# Shaping a minibinder against a NifU-like protein

The surface that the binder covers is made of several helices and their neighbouring loops, with hydrophobic, aromatic and charged side chains lying close together. It belongs to a NIF system FeS cluster assembly NifU N-terminal domain-containing protein from Candidatus Paceibacterota. All structures and binding effects described here are computed, and none has been measured.

Target sequence: MSDFYQEALIAEYREPRNQGALVNPDIEHMETNSSCGDQVTITLKLSEDKKTIDDVKWSGKGCSVSQTSMSLLSDKLIGADLDLVKTWQKQDLLPFFGMEDIAAGREKCFTMGLMAVKKAIMNWENK

Starting binder sequence: SSEEFKAVAKLFVKYQKEPSPEAVEKGKEILEAAEEDPELSEDDKIILRAAFIRVIDKYKEAQN

Co-folded model of the target and the binder:
């Protein structure tokens, strides 16, 4: 009982949403944060008209906040408009968590996934 | 902190597996109490909130 619960207690943290890598992505981007060693790799599949995200997979290593944030964000990315996603900021993520704010010391971890996705889209558009 | 985190997480995992209106209501009360618990770190609270959102998602899925 206790060992089972210790190994798998938090489904969201230990069973993240959309974790992995897409086989033939339209966009692939890896982001590293040299200050803490956090890393995220994001693969996106776009709609035929290239205006929306059809699928997303992500993987990486980082603090629990950054991974939890990326996990919830990944569900919200599916079906989202690329132009709209590029406008998202911290205040757009907070409702996904039912939160009104986050401690200043956790903000960079909280938004790392979003910033990586936005950079991936912008880099892809500049090719 | 570790024990309090595990206790709340255990309940939320149970509610995810057996979703109901009662599980959602009780989970909300538990999360509100956890938000004010000095034994829980800010990171713990963020993770527990995400786990509770999965309780809500599982409940909504069960209704379909």
């Amino acid at each position: 009982m206790s060992d089972f619960y210790q190994e798998a207690l938090i489904a969201e943290y230990r069973e993240p949403r959309n974790q992995g890598a897409l086989v033939n992505p339209d966009i692939e981007h890896m982001e590293t944060n040299s200050s803490c060693g956090d890393q995220v790799t994001i693969t996106l599949k776009l709609s035929e008209d290239k205006k929306t995200i059809d699928d997303v997979k992500w993987s990486g290593k980082g603090c629990s906040v950054s991974q939890t944030s990326m996990s919830l964000l990944s569900d919200k990315l599916i079906g989202a408009d690329l132009d709209l996603v590029k406008t998202w900021q911290k205040q757009d993520l907070l409702p996904f968590f039912g939160m009104e704010d986050i401690a200043a010391g956790r903000e960079k971890c909280f938004t790392m996934g979003l910033m990586a996705v936005k950079k991936a889209i912008m880099n892809w558009e500049n090719k | 902190s570790s024990e309090e985190f595990k206790a709340v997480a255990k309940l939320f995992v149970k509610y995810q597996k057996e979703p109901s209106p009662e599980a959602v209501e009780k989970g909300k009360e538990i999360l509100e109490a956890a938000e004010e618990d000095p034994e829980l770190s800010e990171d713990d609270k963020i993770i527990l909130r995400a786990a509770f959102i999965r309780v809500i998602d599982k409940y909504k899925e069960a209704q379909n």

Each variant adds substitutions to the running best and is compared with it. The first running best is the 64-residue starting binder, which the prediction cannot place on the target with confidence.

## The binder's second and third helices

What does P21E+I46V do? P21 lies in the binder's second helix and I46 in its third, and neither has known partners because the starting placement is uncertain. The variant comes out behind in the prediction. It is also unplaced, so contacts offer no explanation.

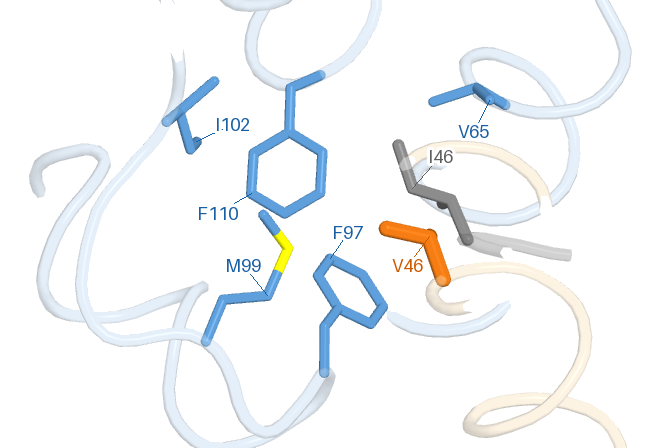
Close-up of I46V near target V65, F97, M99, I102 and F110, with the old side chain gray, the new one orange and target residues blue. Only one of the repeated predictions is pictured each time, with dashes for its possible hydrogen bonds; only those that persist from model to model count as bonds in the text.

How does E42D+I46V+R49H fare? All three positions are in the third helix, with no established contacts. The modelled interaction gets much stronger, and this becomes the running best. The binder now docks, with D42 against target A103 and V46 among target V65, M99, I102 and F110. Binder H49 rests on target F97 and M99 and hydrogen bonds to the F97 backbone. The shorter side chains may let the helix settle onto this hydrophobic patch. Credit cannot be divided, though I46V was not enough alongside P21E.

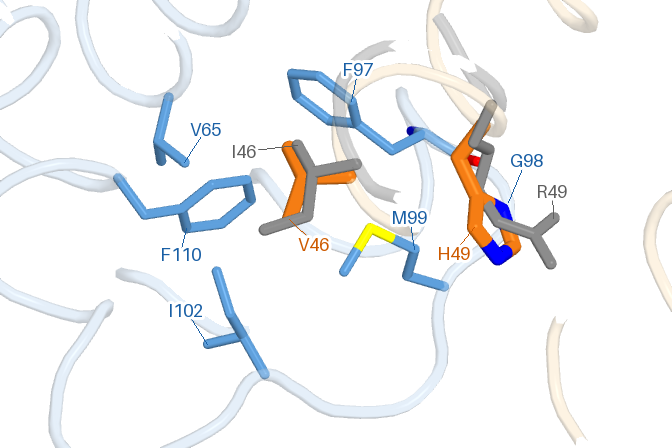
Close-up of I46V and R49H with target V65, F97, G98, M99, I102 and F110.

## The rim of the interface and beyond

What follows from K10P+Q16S? In the binder's first helix, K10 has no consistent partner and Q16 only grazes target A11 and E12. Computed binding goes down. Binder P10 meets target F4 and binder F5 gains target Y5, while S16 holds no lasting contact. Proline lacks a backbone NH for helical hydrogen bonding, so a disturbed helix may outweigh the added contacts.

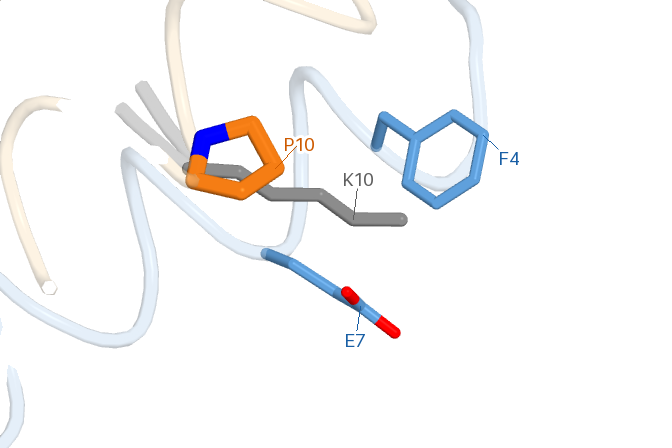
Close-up of K10P with target F4 and E7.

What happens with K6R+R54N? Binder K6 has no regular contact. R54, in the third helix, forms a salt bridge with target E12 and hydrogen bonds to the target's E15 backbone, though it sits near the like-charged target R17. The variant underperforms badly in silico. Binder R6 finds no partner, and N54 trades the arginine's bonds for a hydrogen bond to target R17. The binder shifts, its I47 gaining target Y13 and its A50 losing target E12. The missing salt bridge is a likely cause.

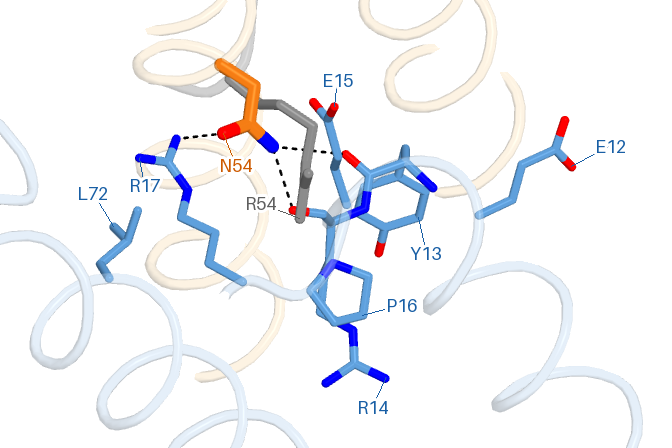
Close-up of R54N with target E12, Y13, E15, R17 and L72.

Where does L11K+E35K lead? Neither L11 in the binder's first helix nor E35 in its second keeps contact with the target. The variant comes out ahead in the prediction and becomes the running best. The lysines do not engage the target either, but binder V46 gains target F97 and binder I47 gains target Y13. The effect may be indirect, through the binder's fold or overall charge, and neither substitution can be singled out.

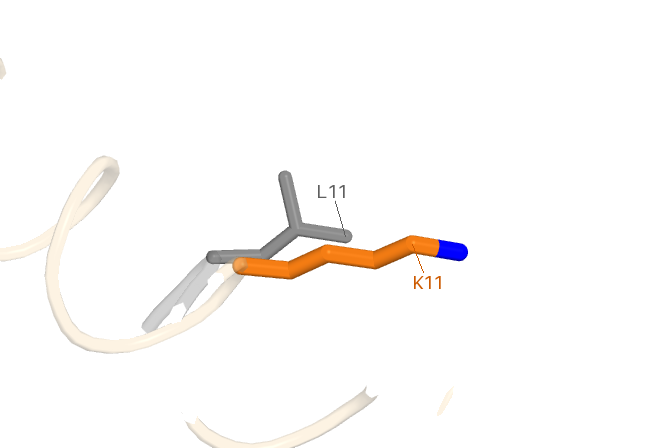
Close-up of L11K, with no target residue near enough to be drawn.

## Along the binder's third helix

What is the effect of A9V+D42K? Binder A9, in the first helix, touches target I10, and binder D42 touches target A103. Computed binding drops sharply, and the binder can no longer be placed reliably. Lysine may be repelled by nearby target R106, or the branched valine may crowd target I10.

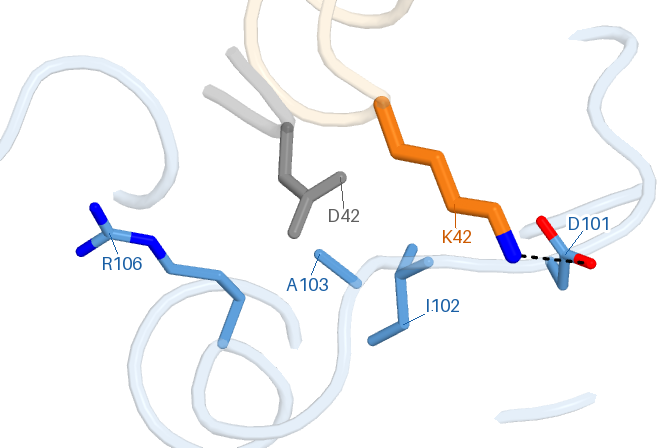
Close-up of D42K with target D101, I102, A103 and R106.

How does D43N+H49N+A50I compare? Binder D43 lies against target V65 and forms a salt bridge with target R106. Binder H49 bonds to the target's F97 backbone and touches its M99, while binder A50 sits against target F97. The variant is expected to be a far weaker binder, with no dependable docking. Losing a charge pair, removing a ring and enlarging a small contact residue could each contribute.

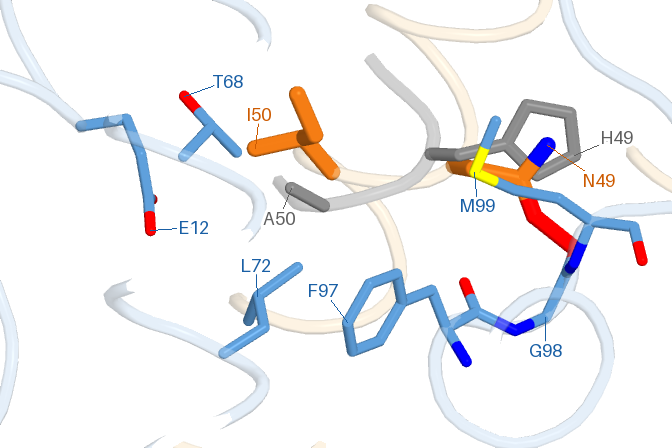
Close-up of A50I and H49N with target E12, T68, L72, F97 and M99.

What comes of K10Q+I47T+R54V? In the running best, binder K10 leans on target L9, and binder I47 nestles among target I10, Y13 and S64. Binder R54 touches target A11 and keeps its bonds to target E12 and E15. The modelled interaction gets much weaker, and the placement becomes uncertain. Threonine offers less hydrophobic surface than isoleucine, and valine can make none of arginine's polar bonds, so two anchors probably suffer together.

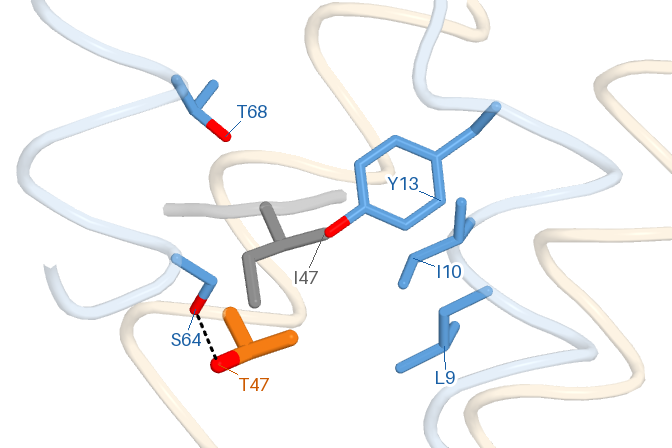
Close-up of I47T with target L9, I10, Y13, S64 and T68.

What does Q16E+D42S+V46F change? Binder Q16 brushes target A11 and E12, D42 meets target A103, and V46 sits among target V65, F97, M99, I102 and F110. The variant falls far behind in the prediction, although it still docks. Binder E16 only skims target A11, and S42 skims target A103 and R106. F46 reaches further, to target T68, S69 and L72. Meanwhile binder H49 gains a hydrogen bond to the target's G98 backbone, and binder A50 loses target F97. The large ring may prop the helix out of its close fit, though the other substitutions could share the cost.

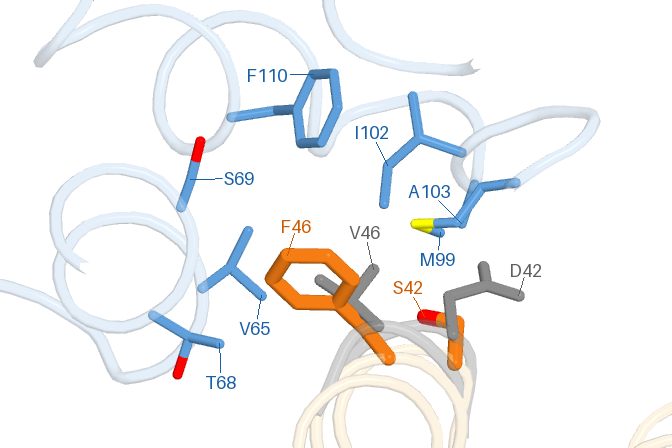
Close-up of V46F and D42S with target V65, T68, S69, M99, I102, A103 and F110.

How does Q16A+D42A+A50G turn out? These substitutions trim the light touch of binder Q16 on target A11 and E12, the contact of D42 with target A103, and that of A50 with target F97. Computed binding goes down steeply, and no trustworthy placement remains. Glycine removes the methyl group facing target F97 and tends to loosen helices, while D42A removes a negative charge near target R106. Either could matter.

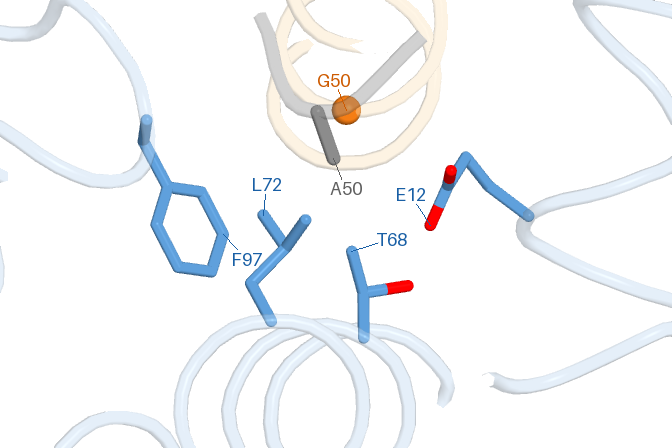
Close-up of A50G with target E12, T68, L72 and F97.

What about A9N+D43E+I47W? Binder A9 contacts target I10, D43 pairs with target R106, and I47 fits against target I10, Y13 and S64. The variant underperforms by a wide margin in silico, and its position on the target is unresolved. Tryptophan may be too bulky for the site and asparagine too polar beside target I10. Glutamate keeps the charge but lengthens its reach, which may strain the salt bridge.

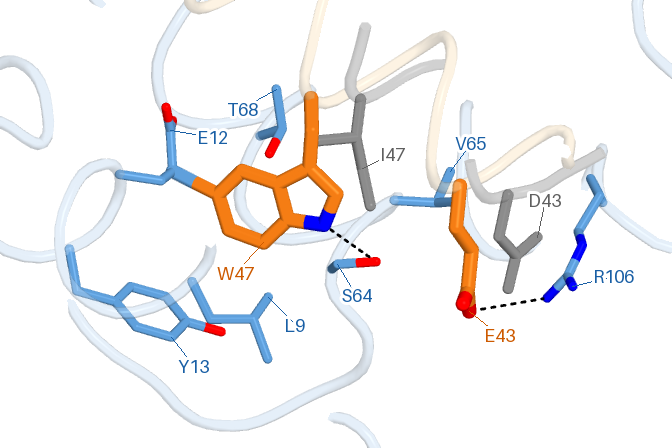
Close-up of I47W and D43E with target L9, Y13, S64, V65 and R106.

What results from V13M+R54Y? V13, in the binder's first helix, rests on target L9 and I10, and binder R54 bonds to target E12 and E15. This is expected to be a much weaker binder, and the model cannot settle its placement. Tyrosine can hydrogen bond but has no positive charge for target E12. The longer methionine may also fit poorly where valine sat.

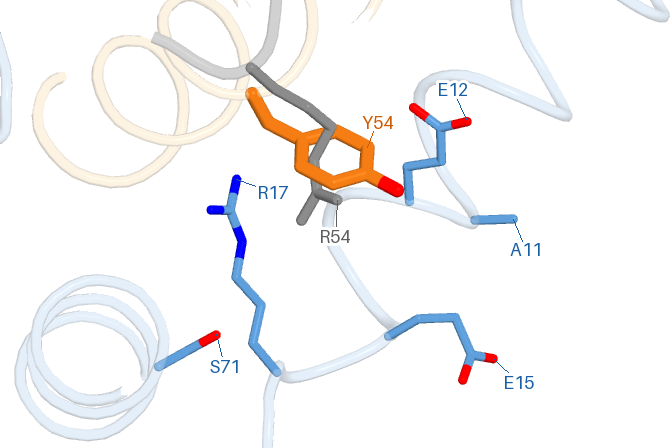
Close-up of R54Y with target A11, E12, E15, R17 and S71.

## The binder's N-terminus and the target's F97 region

What does S2T+K6I do? Near the binder's N-terminus, S2 just brushes target Q6 and K6 lies against target Y5. Computed binding stays about level, and the running best is kept. Neither T2 nor I6 holds a lasting contact, which suggests that the original contacts contribute little.

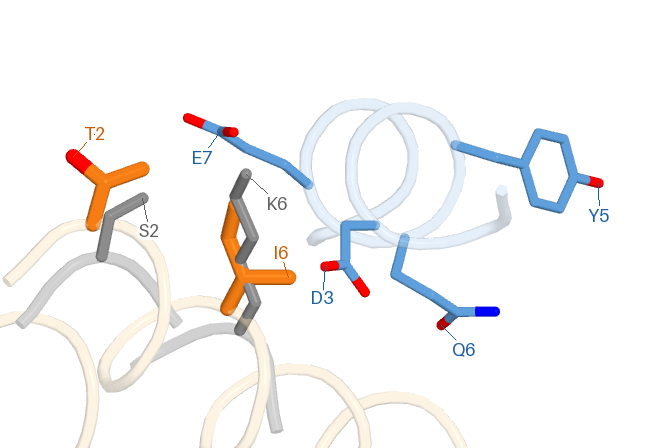
Close-up of K6I and S2T with target D3, Y5, Q6 and E7.

How does K6I+H49Y fare? Binder K6 touches target Y5, while binder H49 bonds to the target's F97 backbone and rests on its M99. The modelled interaction gets far weaker, leaving the docking in doubt. K6I was tolerated alongside S2T, so H49Y is the likelier cause. Tyrosine is longer than histidine and probably cannot place its hydrogen bond donor at the same spot.

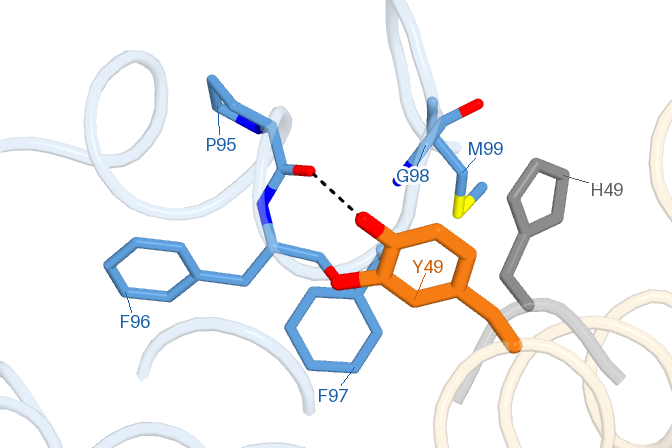
Close-up of H49Y with target P95, F96, F97, G98 and M99.

What happens with S2N+A51H+I53W? Binder S2 grazes target Q6. In the third helix, A51 grazes target E12 and I53 presses against target L72 and F97. The variant comes out far behind in the prediction and has no reliable placement. Two large rings enter the contact helix together, so crowding is plausible, though neither is tested alone.

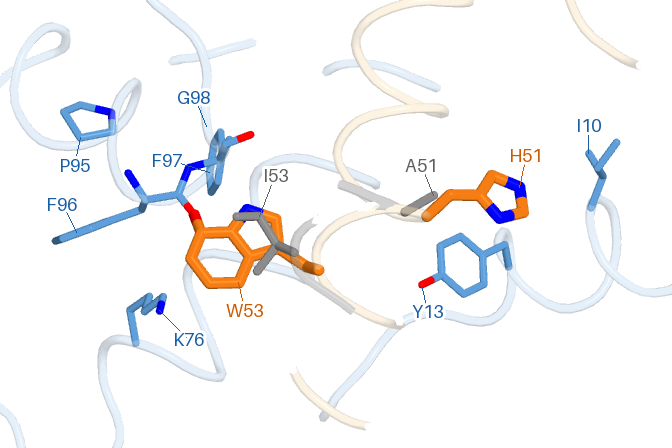
Close-up of I53W and A51H with target I10, Y13, K76, F96 and F97.

Where does S2P+H49I lead? Binder S2 has only its faint contact with target Q6, whereas binder H49 engages target F97 and M99. Computed binding goes down heavily, and the model loses confidence in the docking. Isoleucine is hydrophobic enough for these neighbours, but its side chain cannot hydrogen bond to the backbone. That loss probably matters more than a proline so near the chain's end.

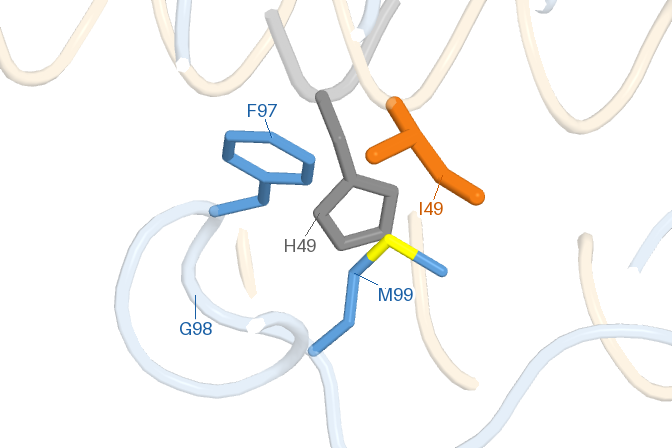
Close-up of H49I with target F97, G98 and M99.

## The binder's face from position 42 to position 54

What is the effect of D42E+R54L? Binder D42, which touches target A103, reverts to its starting glutamate, and leucine replaces the arginine that bonds to target E12 and E15. The variant is expected to be a far weaker binder and cannot be placed with confidence. As with asparagine, valine and tyrosine at this position, the charge pair with target E12 is no longer possible. That is a likely reason, though D42E may add to the loss.

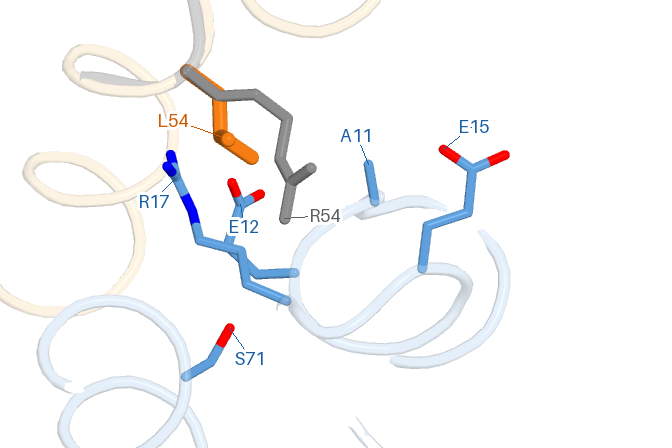
Close-up of R54L, with the variant laid onto the running best's pose, showing target A11, E12, E15, R17 and S71.

What comes of F5M+D42E+V46F? F5, in the binder's first helix, lies against target Q6, D42 against target A103, and V46 in the hydrophobic patch around target V65 and F97. The variant underperforms severely in silico and docks in a shifted position. Binder M5 meets target Y5, E42 keeps target A103, and F46 gains target T68 and S69 but loses target F97.

Binder I47 picks up target L9 and H49 bonds to the target's G98 backbone, while binder A50 loses target F97 and R54 loses target A11. Both V46F variants separate binder A50 from target F97, which supports the idea that the ring displaces the helix.

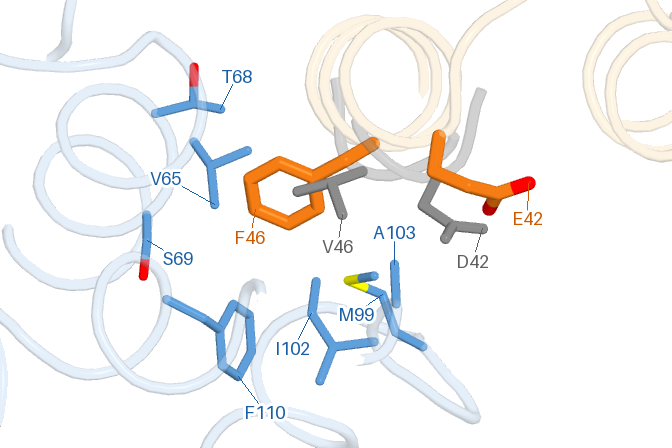
Close-up of V46F and D42E with target V65, T68, S69, M99, I102, A103 and F110.

## What this target wants from a binder

The best design overall carries L11K+E35K+E42D+I46V+R49H. It docks confidently and is predicted to bind far more strongly than the starting binder.

Final binder sequence: SSEEFKAVAKKFVKYQKEPSPEAVEKGKEILEAAKEDPELSDDDKVILHAAFIRVIDKYKEAQN

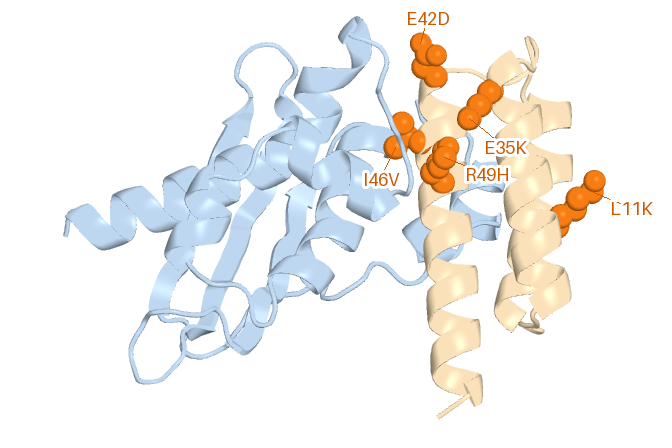
The whole final complex, with the target pale blue, the binder pale orange and side chains that differ from the start as orange spheres.

The predictions favor a binder whose third helix lays modestly sized hydrophobic side chains on the target. Binder V46 occupies the patch of target V65, F97, M99, I102 and F110. Binder I47 meets target I10, Y13 and S64, while binder A50 and I53 cover target F97, with I53 also reaching target L72. The first helix adds A9, K10 and V13 against target L9 and I10, and its positions 2 and 6 appear more forgiving.

Around this core, the predictions favor well-placed polar groups: histidine at binder position 49 for the target's F97 backbone, aspartate at 43 for target R106, and arginine at 54 for target E12 and the E15 backbone. Aspartate is preferred at binder position 42, beside target A103. Binder D57 adds a salt bridge to target R17 despite lying near target D75, but no variant tests it.

Because substitutions come in groups, these preferences are inferences. The predictions argue against large rings at binder positions 46, 47, 51 and 53, proline or glycine within the contact helices, and any of the tried replacements for H49 or R54. On this surface, a close fit appears to count for more than a bigger side chain that reaches additional neighbours.